The target is a NIF system FeS cluster assembly NifU C-terminal domain-containing protein from Actinomycetes.

Target sequence: MSAATDGPVIDQALSSFSDMMAADGYVLSWTPAEAESIVVRIDATPEACADCLVPAPVMQAIMTQALAETPYSVDHVVLPSEAAHG

Starting nanobody, numbered sequentially along its chain: QWQLVESGGGLVQAGGSLRLSCTASGFTSTILLMGWYRQTAGNEREWVALIVLGLGILYADSVKGRFTISRDNAKNTVYLQMNSLKPEDTAVYYCTALSITADGIFSMYWGQGTPVTVSS

Predicted complex (target, then binder):
């Protein structure tokens, strides 16, 4: 029987990546998806470096590695809206 | 006491070529990613070419077909072969590496930067 999503485990596993993103002006959050997967959302602050962000497949690979010792995986990554910047 | 040692920059005429290299040493954690970013005279740095463990090689659209990244695992060195250079490639090129420990701690590292100037 699956327990509810263990938020603290996920938060701890992603904390190092989250801190690196924050240094570039991006806020990482996540929500549960089916089973033991999560959807990770990246939001830009006004101070974000628009061209500093690695490609989404790279971010997903990095976070998959961060979660490797947990039962959780990344379903997909949601990037900041491109409409705000052109 | 990690190091990223960059070399190969300089001044070149449009249409010319340069080869950058970056040697990583002193890393005890797994290197997930190595590659190159650049920062143009405008302000923002941007990714150029990346080698990512488990994913492969990625290029920015602006350099596809002109730049080639490769890695010599025995030397822990990545190379960026830059051909058909254009004035808009003028930038400071930074080697980067991303490492991860067994318990999931990420660290991102940057070289000091290698200036490349492409004259028209």

All structures and binding changes described here are computed predictions, not laboratory measurements.

## Mutant 1: I100H

Problem: Predict the direction in which I100H, in the binder's CDR3, shifts affinity for the target.

Solution: Neither direction; predicted affinity is about unchanged. Ile100 rests against the target's Gln65, whereas His100 finds no steady partner. The salt bridge from binder Arg45 to target Asp24 also disappears, so neither contact seems essential. The starting design remains the incumbent, the best design so far.

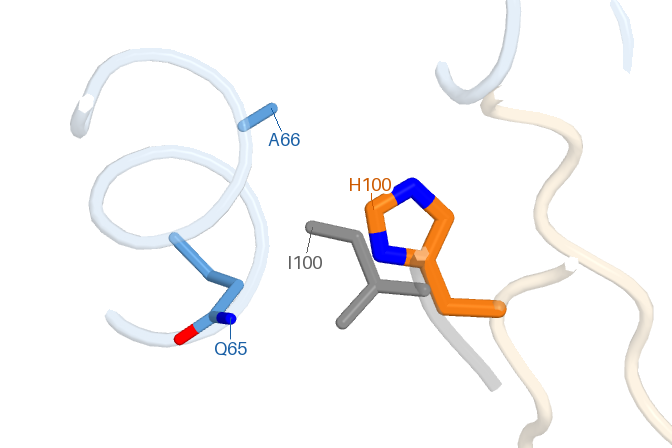
I100H near target Gln65 and Ala66, with the old side chain gray, the new one orange and target residues blue. These views use one predicted model apiece and draw its polar contacts as dashes; the text goes by what most predictions agree on, which may be fewer bonds.

## Mutant 2: A102S

Problem: Imagine a binder that differs from the incumbent only by A102S. How would its affinity compare?

Solution: Predicted affinity is comparable, so the incumbent stays. Ala102 in CDR3 only grazes the target's Glu69, and serine makes no lasting contact, suggesting that its hydroxyl has little to do. Binder Phe106 loses touch with target Met20 at no evident cost.

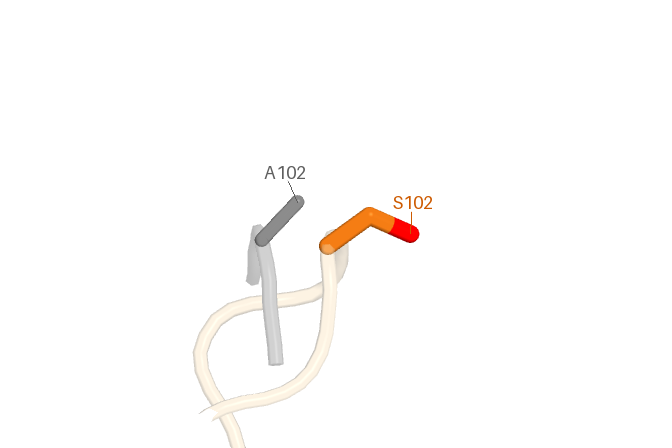
A102S, with the old binder laid onto the new pose and no target residue close enough to draw.

## Mutant 3: L32R

Problem: Would the L32R mutant bind more weakly than the incumbent, or more strongly?

Solution: More weakly, by prediction. Leu32 in CDR1 lies against the target's Gln65. With arginine, the binder cannot be placed confidently, so its contacts cannot be compared. A long, charged side chain may fit poorly against this target helix. Leu32 stays.

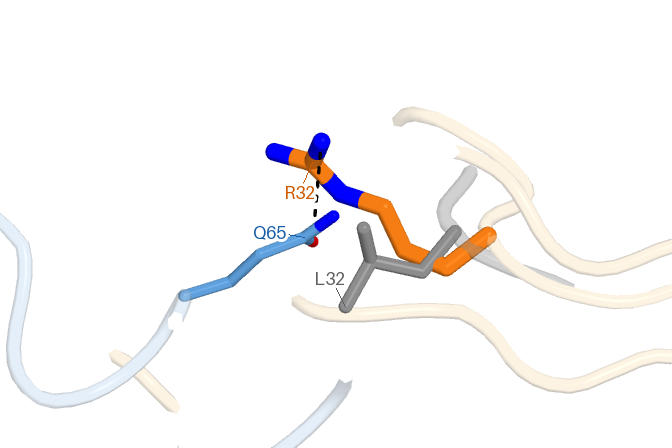
L32R beside target Gln65.

## Mutant 4: L58Y

Problem: Predict which way L58Y moves affinity.

Solution: Upward; affinity is predicted to rise. Leu58 in CDR2 touches the target's Pro55 and Val58, and tyrosine keeps both while also reaching Pro57. Aromatic rings often sit well against prolines, which may explain the gain. Binder Trp47 also acquires a hydrogen bond to the backbone of target Leu53. L58Y is carried forward.

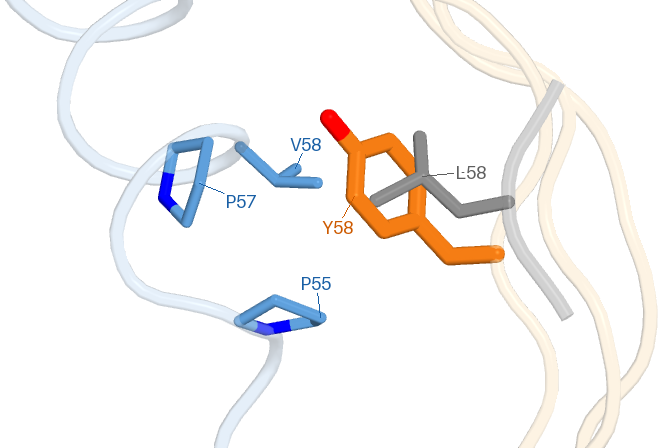
L58Y with target Pro55, Pro57 and Val58.

## Mutant 5: F106L

Problem: Suppose F106L is the only change to the incumbent. How does affinity compare?

Solution: Predicted affinity is much higher. Both CDR3 residues make a backbone hydrogen bond to target Ser16 and nestle against Ser16, Met20 and Ile62, but leucine trades target Ala66 for Phe17. Binder Ile100 and Met108 also gain contacts with target Gln65 and Met20, respectively. The smaller hydrophobic side chain may let the loop settle better against the target's helices. F106L joins the incumbent.

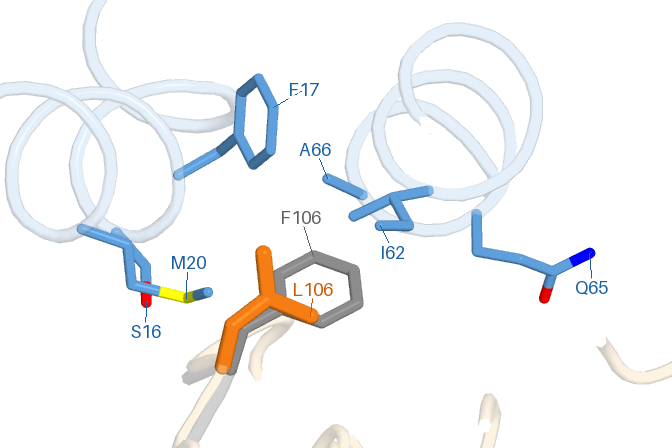
F106L among target Ser16, Phe17, Met20, Ile62, Gln65 and Ala66.

## Mutant 6: I105F

Problem: Would I105F weaken or strengthen binding relative to the incumbent?

Solution: It is predicted to weaken binding greatly. Ile105 in CDR3 merely brushes the target's Ser16, while phenylalanine presses against it. That added contact does not explain the loss, and it shows that touching more of the target need not help. Ile105 stays.

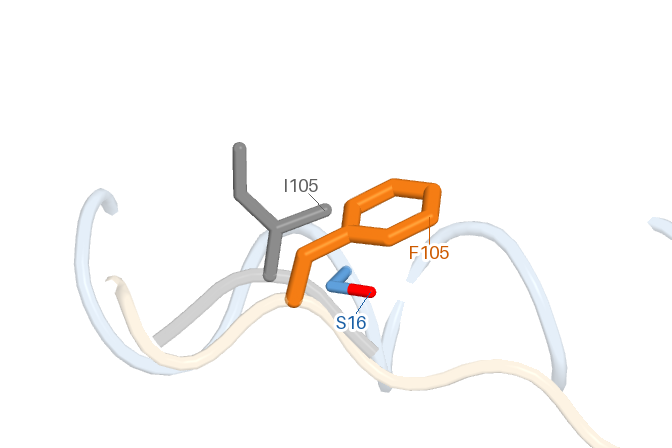
I105F beside target Ser16.

## Mutant 7: L106I

Problem: Predict the direction in which L106I shifts affinity.

Solution: Neither direction; computed affinity is about the same. Isoleucine keeps the backbone hydrogen bond to target Ser16 and the contacts with Met20 and Ile62, but gives up packing against Ser16 and Phe17. An equally sized hydrophobic side chain apparently suffices. The incumbent keeps Leu106.

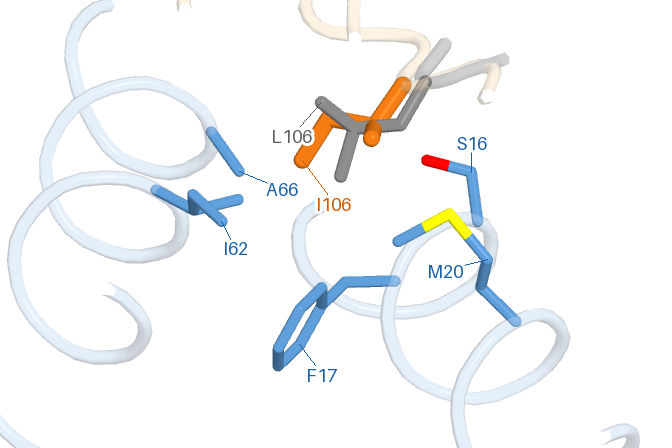
L106I among target Ser16, Phe17, Met20, Ile62 and Ala66.

## Mutant 8: Y58H

Problem: Imagine the incumbent altered only by Y58H. How would its affinity compare?

Solution: Predicted affinity is lower. In the incumbent, Tyr58 covers the target's Pro55 and Val58, while histidine holds only Val58. Its smaller, more polar ring is probably a poorer match for this nonpolar patch. Tyr58 stays.

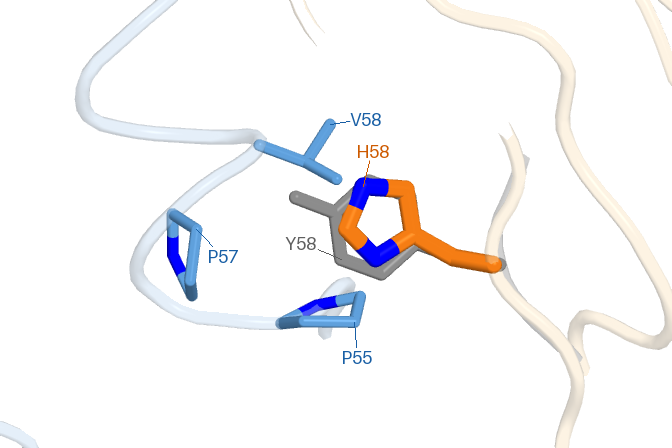
Y58H with target Pro55, Pro57 and Val58.

## Mutant 9: V52I

Problem: Would the V52I mutant bind more weakly than the incumbent, or more strongly?

Solution: Far more weakly, according to the prediction. Val52 in CDR2 sits against the target's Val58, and the mutant yields no reliable bound arrangement. There may be no room for even one extra carbon, though no contacts are available to confirm this. Val52 stays.

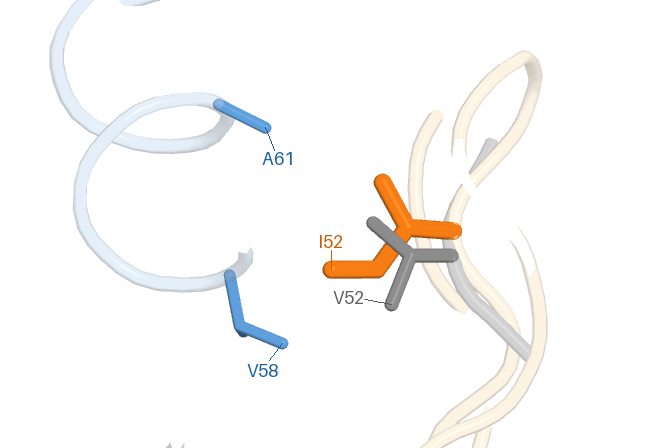
V52I near target Val58 and Ala61.

## Mutant 10: L32I

Problem: Predict which way L32I moves affinity.

Solution: Neither way; affinity is expected to stay roughly level. Isoleucine leans on the target's Gln65 just as leucine does. Taken with L32R, this suggests that the position tolerates different branching if size and nonpolar character are preserved. The incumbent keeps Leu32.

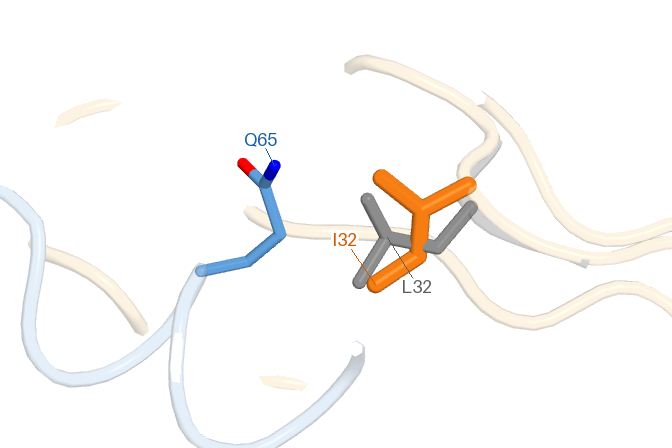
L32I beside target Gln65.

## Mutant 11: L98M

Problem: Picture a binder that differs from the incumbent only by L98M. How does its affinity compare?

Solution: Modelled affinity is lower. Both CDR3 side chains meet the target's Met20 and Ile62, but the mutant loses a hydrogen bond from binder Tyr37 to the backbone of target Cys52. The longer, more flexible methionine may nudge the framework out of position. The mutation is dropped.

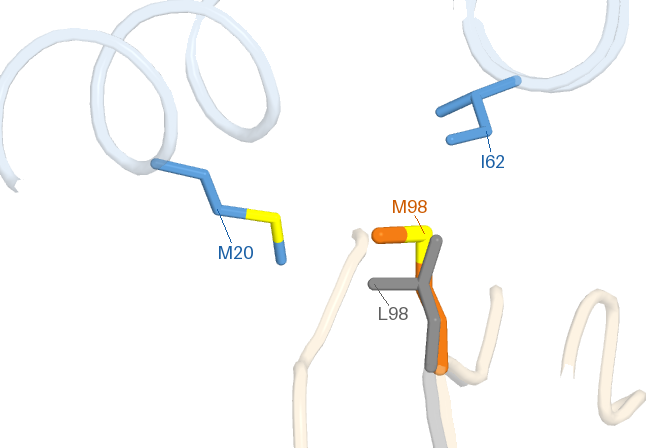
L98M with target Met20 and Ile62.

## Mutant 12: L98I

Problem: Would L98I make binding weaker than the incumbent's, or stronger?

Solution: Stronger, by prediction. Leucine touches the target's Met20 and Ile62, whereas isoleucine touches only Met20, so the contacts do not explain the gain. Since leucine, methionine and isoleucine are all hydrophobic, shape probably matters here, perhaps isoleucine's branching near the backbone. L98I joins the incumbent.

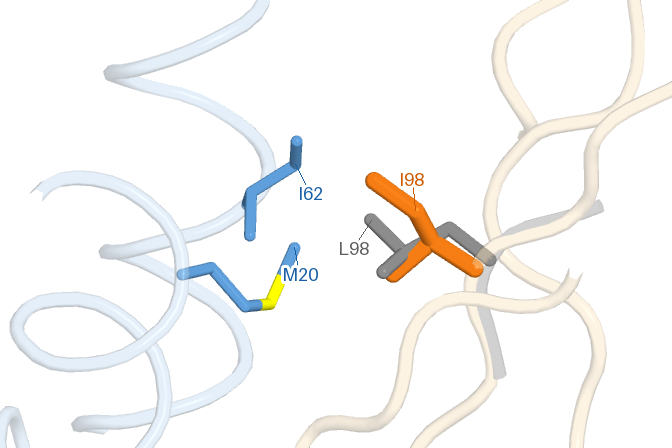
L98I with target Met20 and Ile62.

## Mutant 13: M108L

Problem: Predict the direction in which M108L shifts affinity.

Solution: Neither direction; predicted affinity hardly moves. Methionine and leucine at this CDR3 position both lie against the target's Met20, so the contact seems to need neither sulfur nor an unbranched chain. Met108 stays.

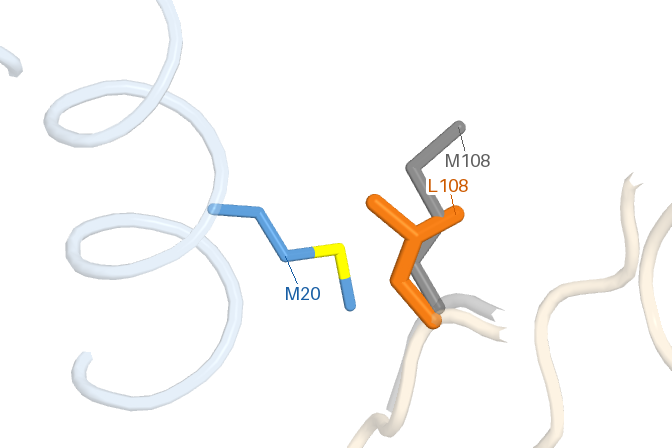
M108L beside target Met20.

## Mutant 14: L106T

Problem: Imagine L106T as the sole change to the incumbent. How would affinity compare?

Solution: Predicted affinity is much lower. Threonine keeps the backbone hydrogen bond to target Ser16, but touches Met20 in place of Phe17 and Ile62. Other contacts shift too: binder Ile98 loses target Met20, binder Leu32 moves from target Gln65 to Ile62, and binder Leu55 picks up target Ala61. Threonine is probably too small and polar for this hydrophobic site. Leu106 stays.

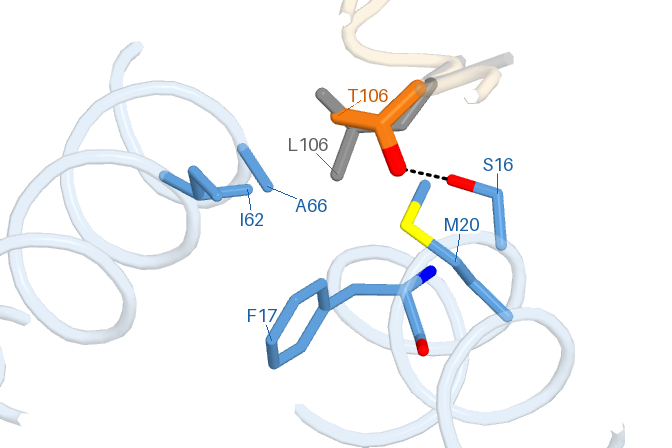
L106T among target Ser16, Phe17, Met20, Ile62 and Ala66.

## Mutant 15: I105N

Problem: Would the I105N mutant bind more weakly than the incumbent, or more strongly?

Solution: More weakly, as modelled. Both residues only skim the target's Ser16, so direct contacts offer no explanation. Because phenylalanine also fares poorly, isoleucine may help shape the loop next to binder Leu106. Ile105 stays.

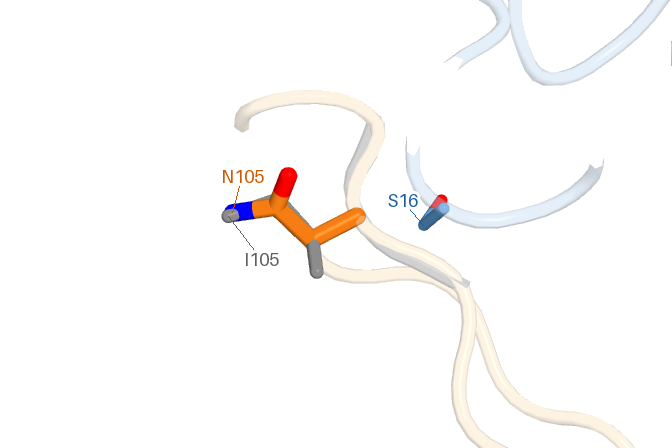
I105N beside target Ser16.

## Mutant 16: M108N

Problem: Predict which way M108N moves affinity.

Solution: Neither way; computed affinity is roughly unchanged. Asparagine is shorter and more polar than methionine, yet it maintains the contact with target Met20. With leucine also tolerated, this position appears permissive. The incumbent keeps Met108.

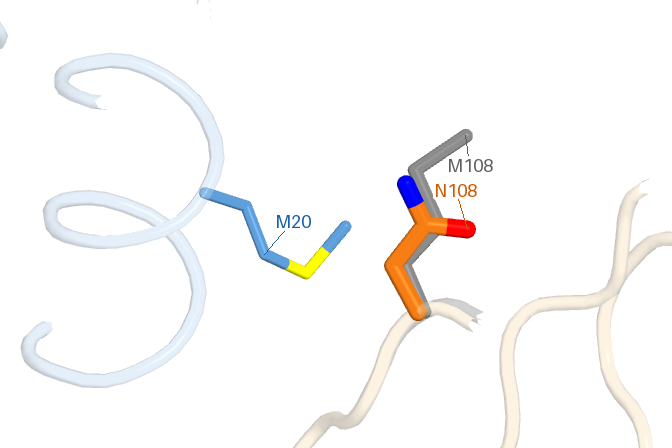
M108N beside target Met20.

## Mutant 17: Y58R

Problem: Suppose a binder differs from the incumbent only by Y58R. How does its affinity compare?

Solution: Predicted affinity is much lower. Arginine keeps target Val58 but exchanges Pro55 for Pro57. Binder Leu55 gains target Ala61, while binder Trp47 loses both its backbone-to-backbone hydrogen bond with target Asp51 and its contact with Val54. As with histidine, leaving Pro55 seems costly, and a charge may suit this nonpolar patch even less. Tyr58 stays.

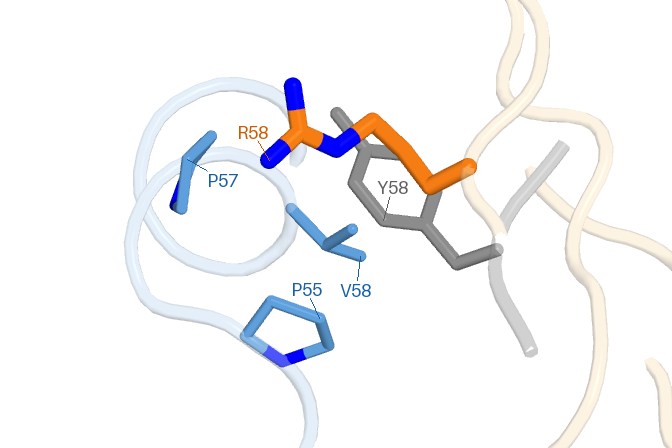
Y58R with target Pro55, Pro57 and Val58.

## What the target wants

The best design overall is mutant 12, carrying L58Y, F106L and L98I. It is predicted to bind far better than the starting nanobody, and its interface is modelled with confidence.

Final sequence: QWQLVESGGGLVQAGGSLRLSCTASGFTSTILLMGWYRQTAGNEREWVALIVLGLGIYYADSVKGRFTISRDNAKNTVYLQMNSLKPEDTAVYYCTAISITADGILSMYWGQGTPVTVSS

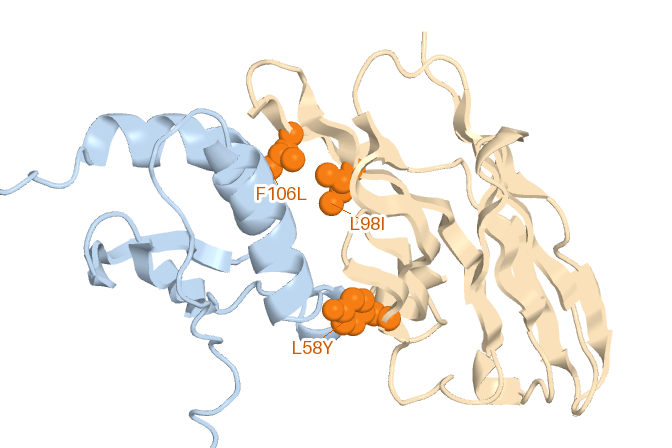
The whole final complex, with the target pale blue, the binder pale orange and the side chains that differ from the start as orange spheres.

Against the target's helical surface around Phe17, Met20 and Ile62, the predictions favor medium-sized, branched hydrophobic side chains in CDR3. Binder position 106 does best with leucine or isoleucine, and much worse with bulky phenylalanine or polar threonine, although all four keep the backbone hydrogen bond to target Ser16. Position 98 prefers isoleucine to leucine, and leucine to methionine. Position 105 favors isoleucine over phenylalanine or asparagine despite its slight contact.

Against target Pro55 and Val58, the predictions favor tyrosine at binder position 58 over leucine, histidine or arginine, and valine at 52 over the larger isoleucine. Nearby, framework residues Tyr37 and Trp47 form hydrogen bonds with the target backbone from Asp51 to Leu53. Neither is mutated, but losing one of these bonds accompanies weaker predicted binding, so they look worth preserving.

Elsewhere the binder has more freedom: position 32 accepts leucine or isoleucine, though arginine is best avoided, and positions 100, 102 and 108 tolerate the mutations tried. Overall, the predictions favor closely fitting, largely nonpolar side chains at the two hydrophobic patches, without added charge or excess bulk.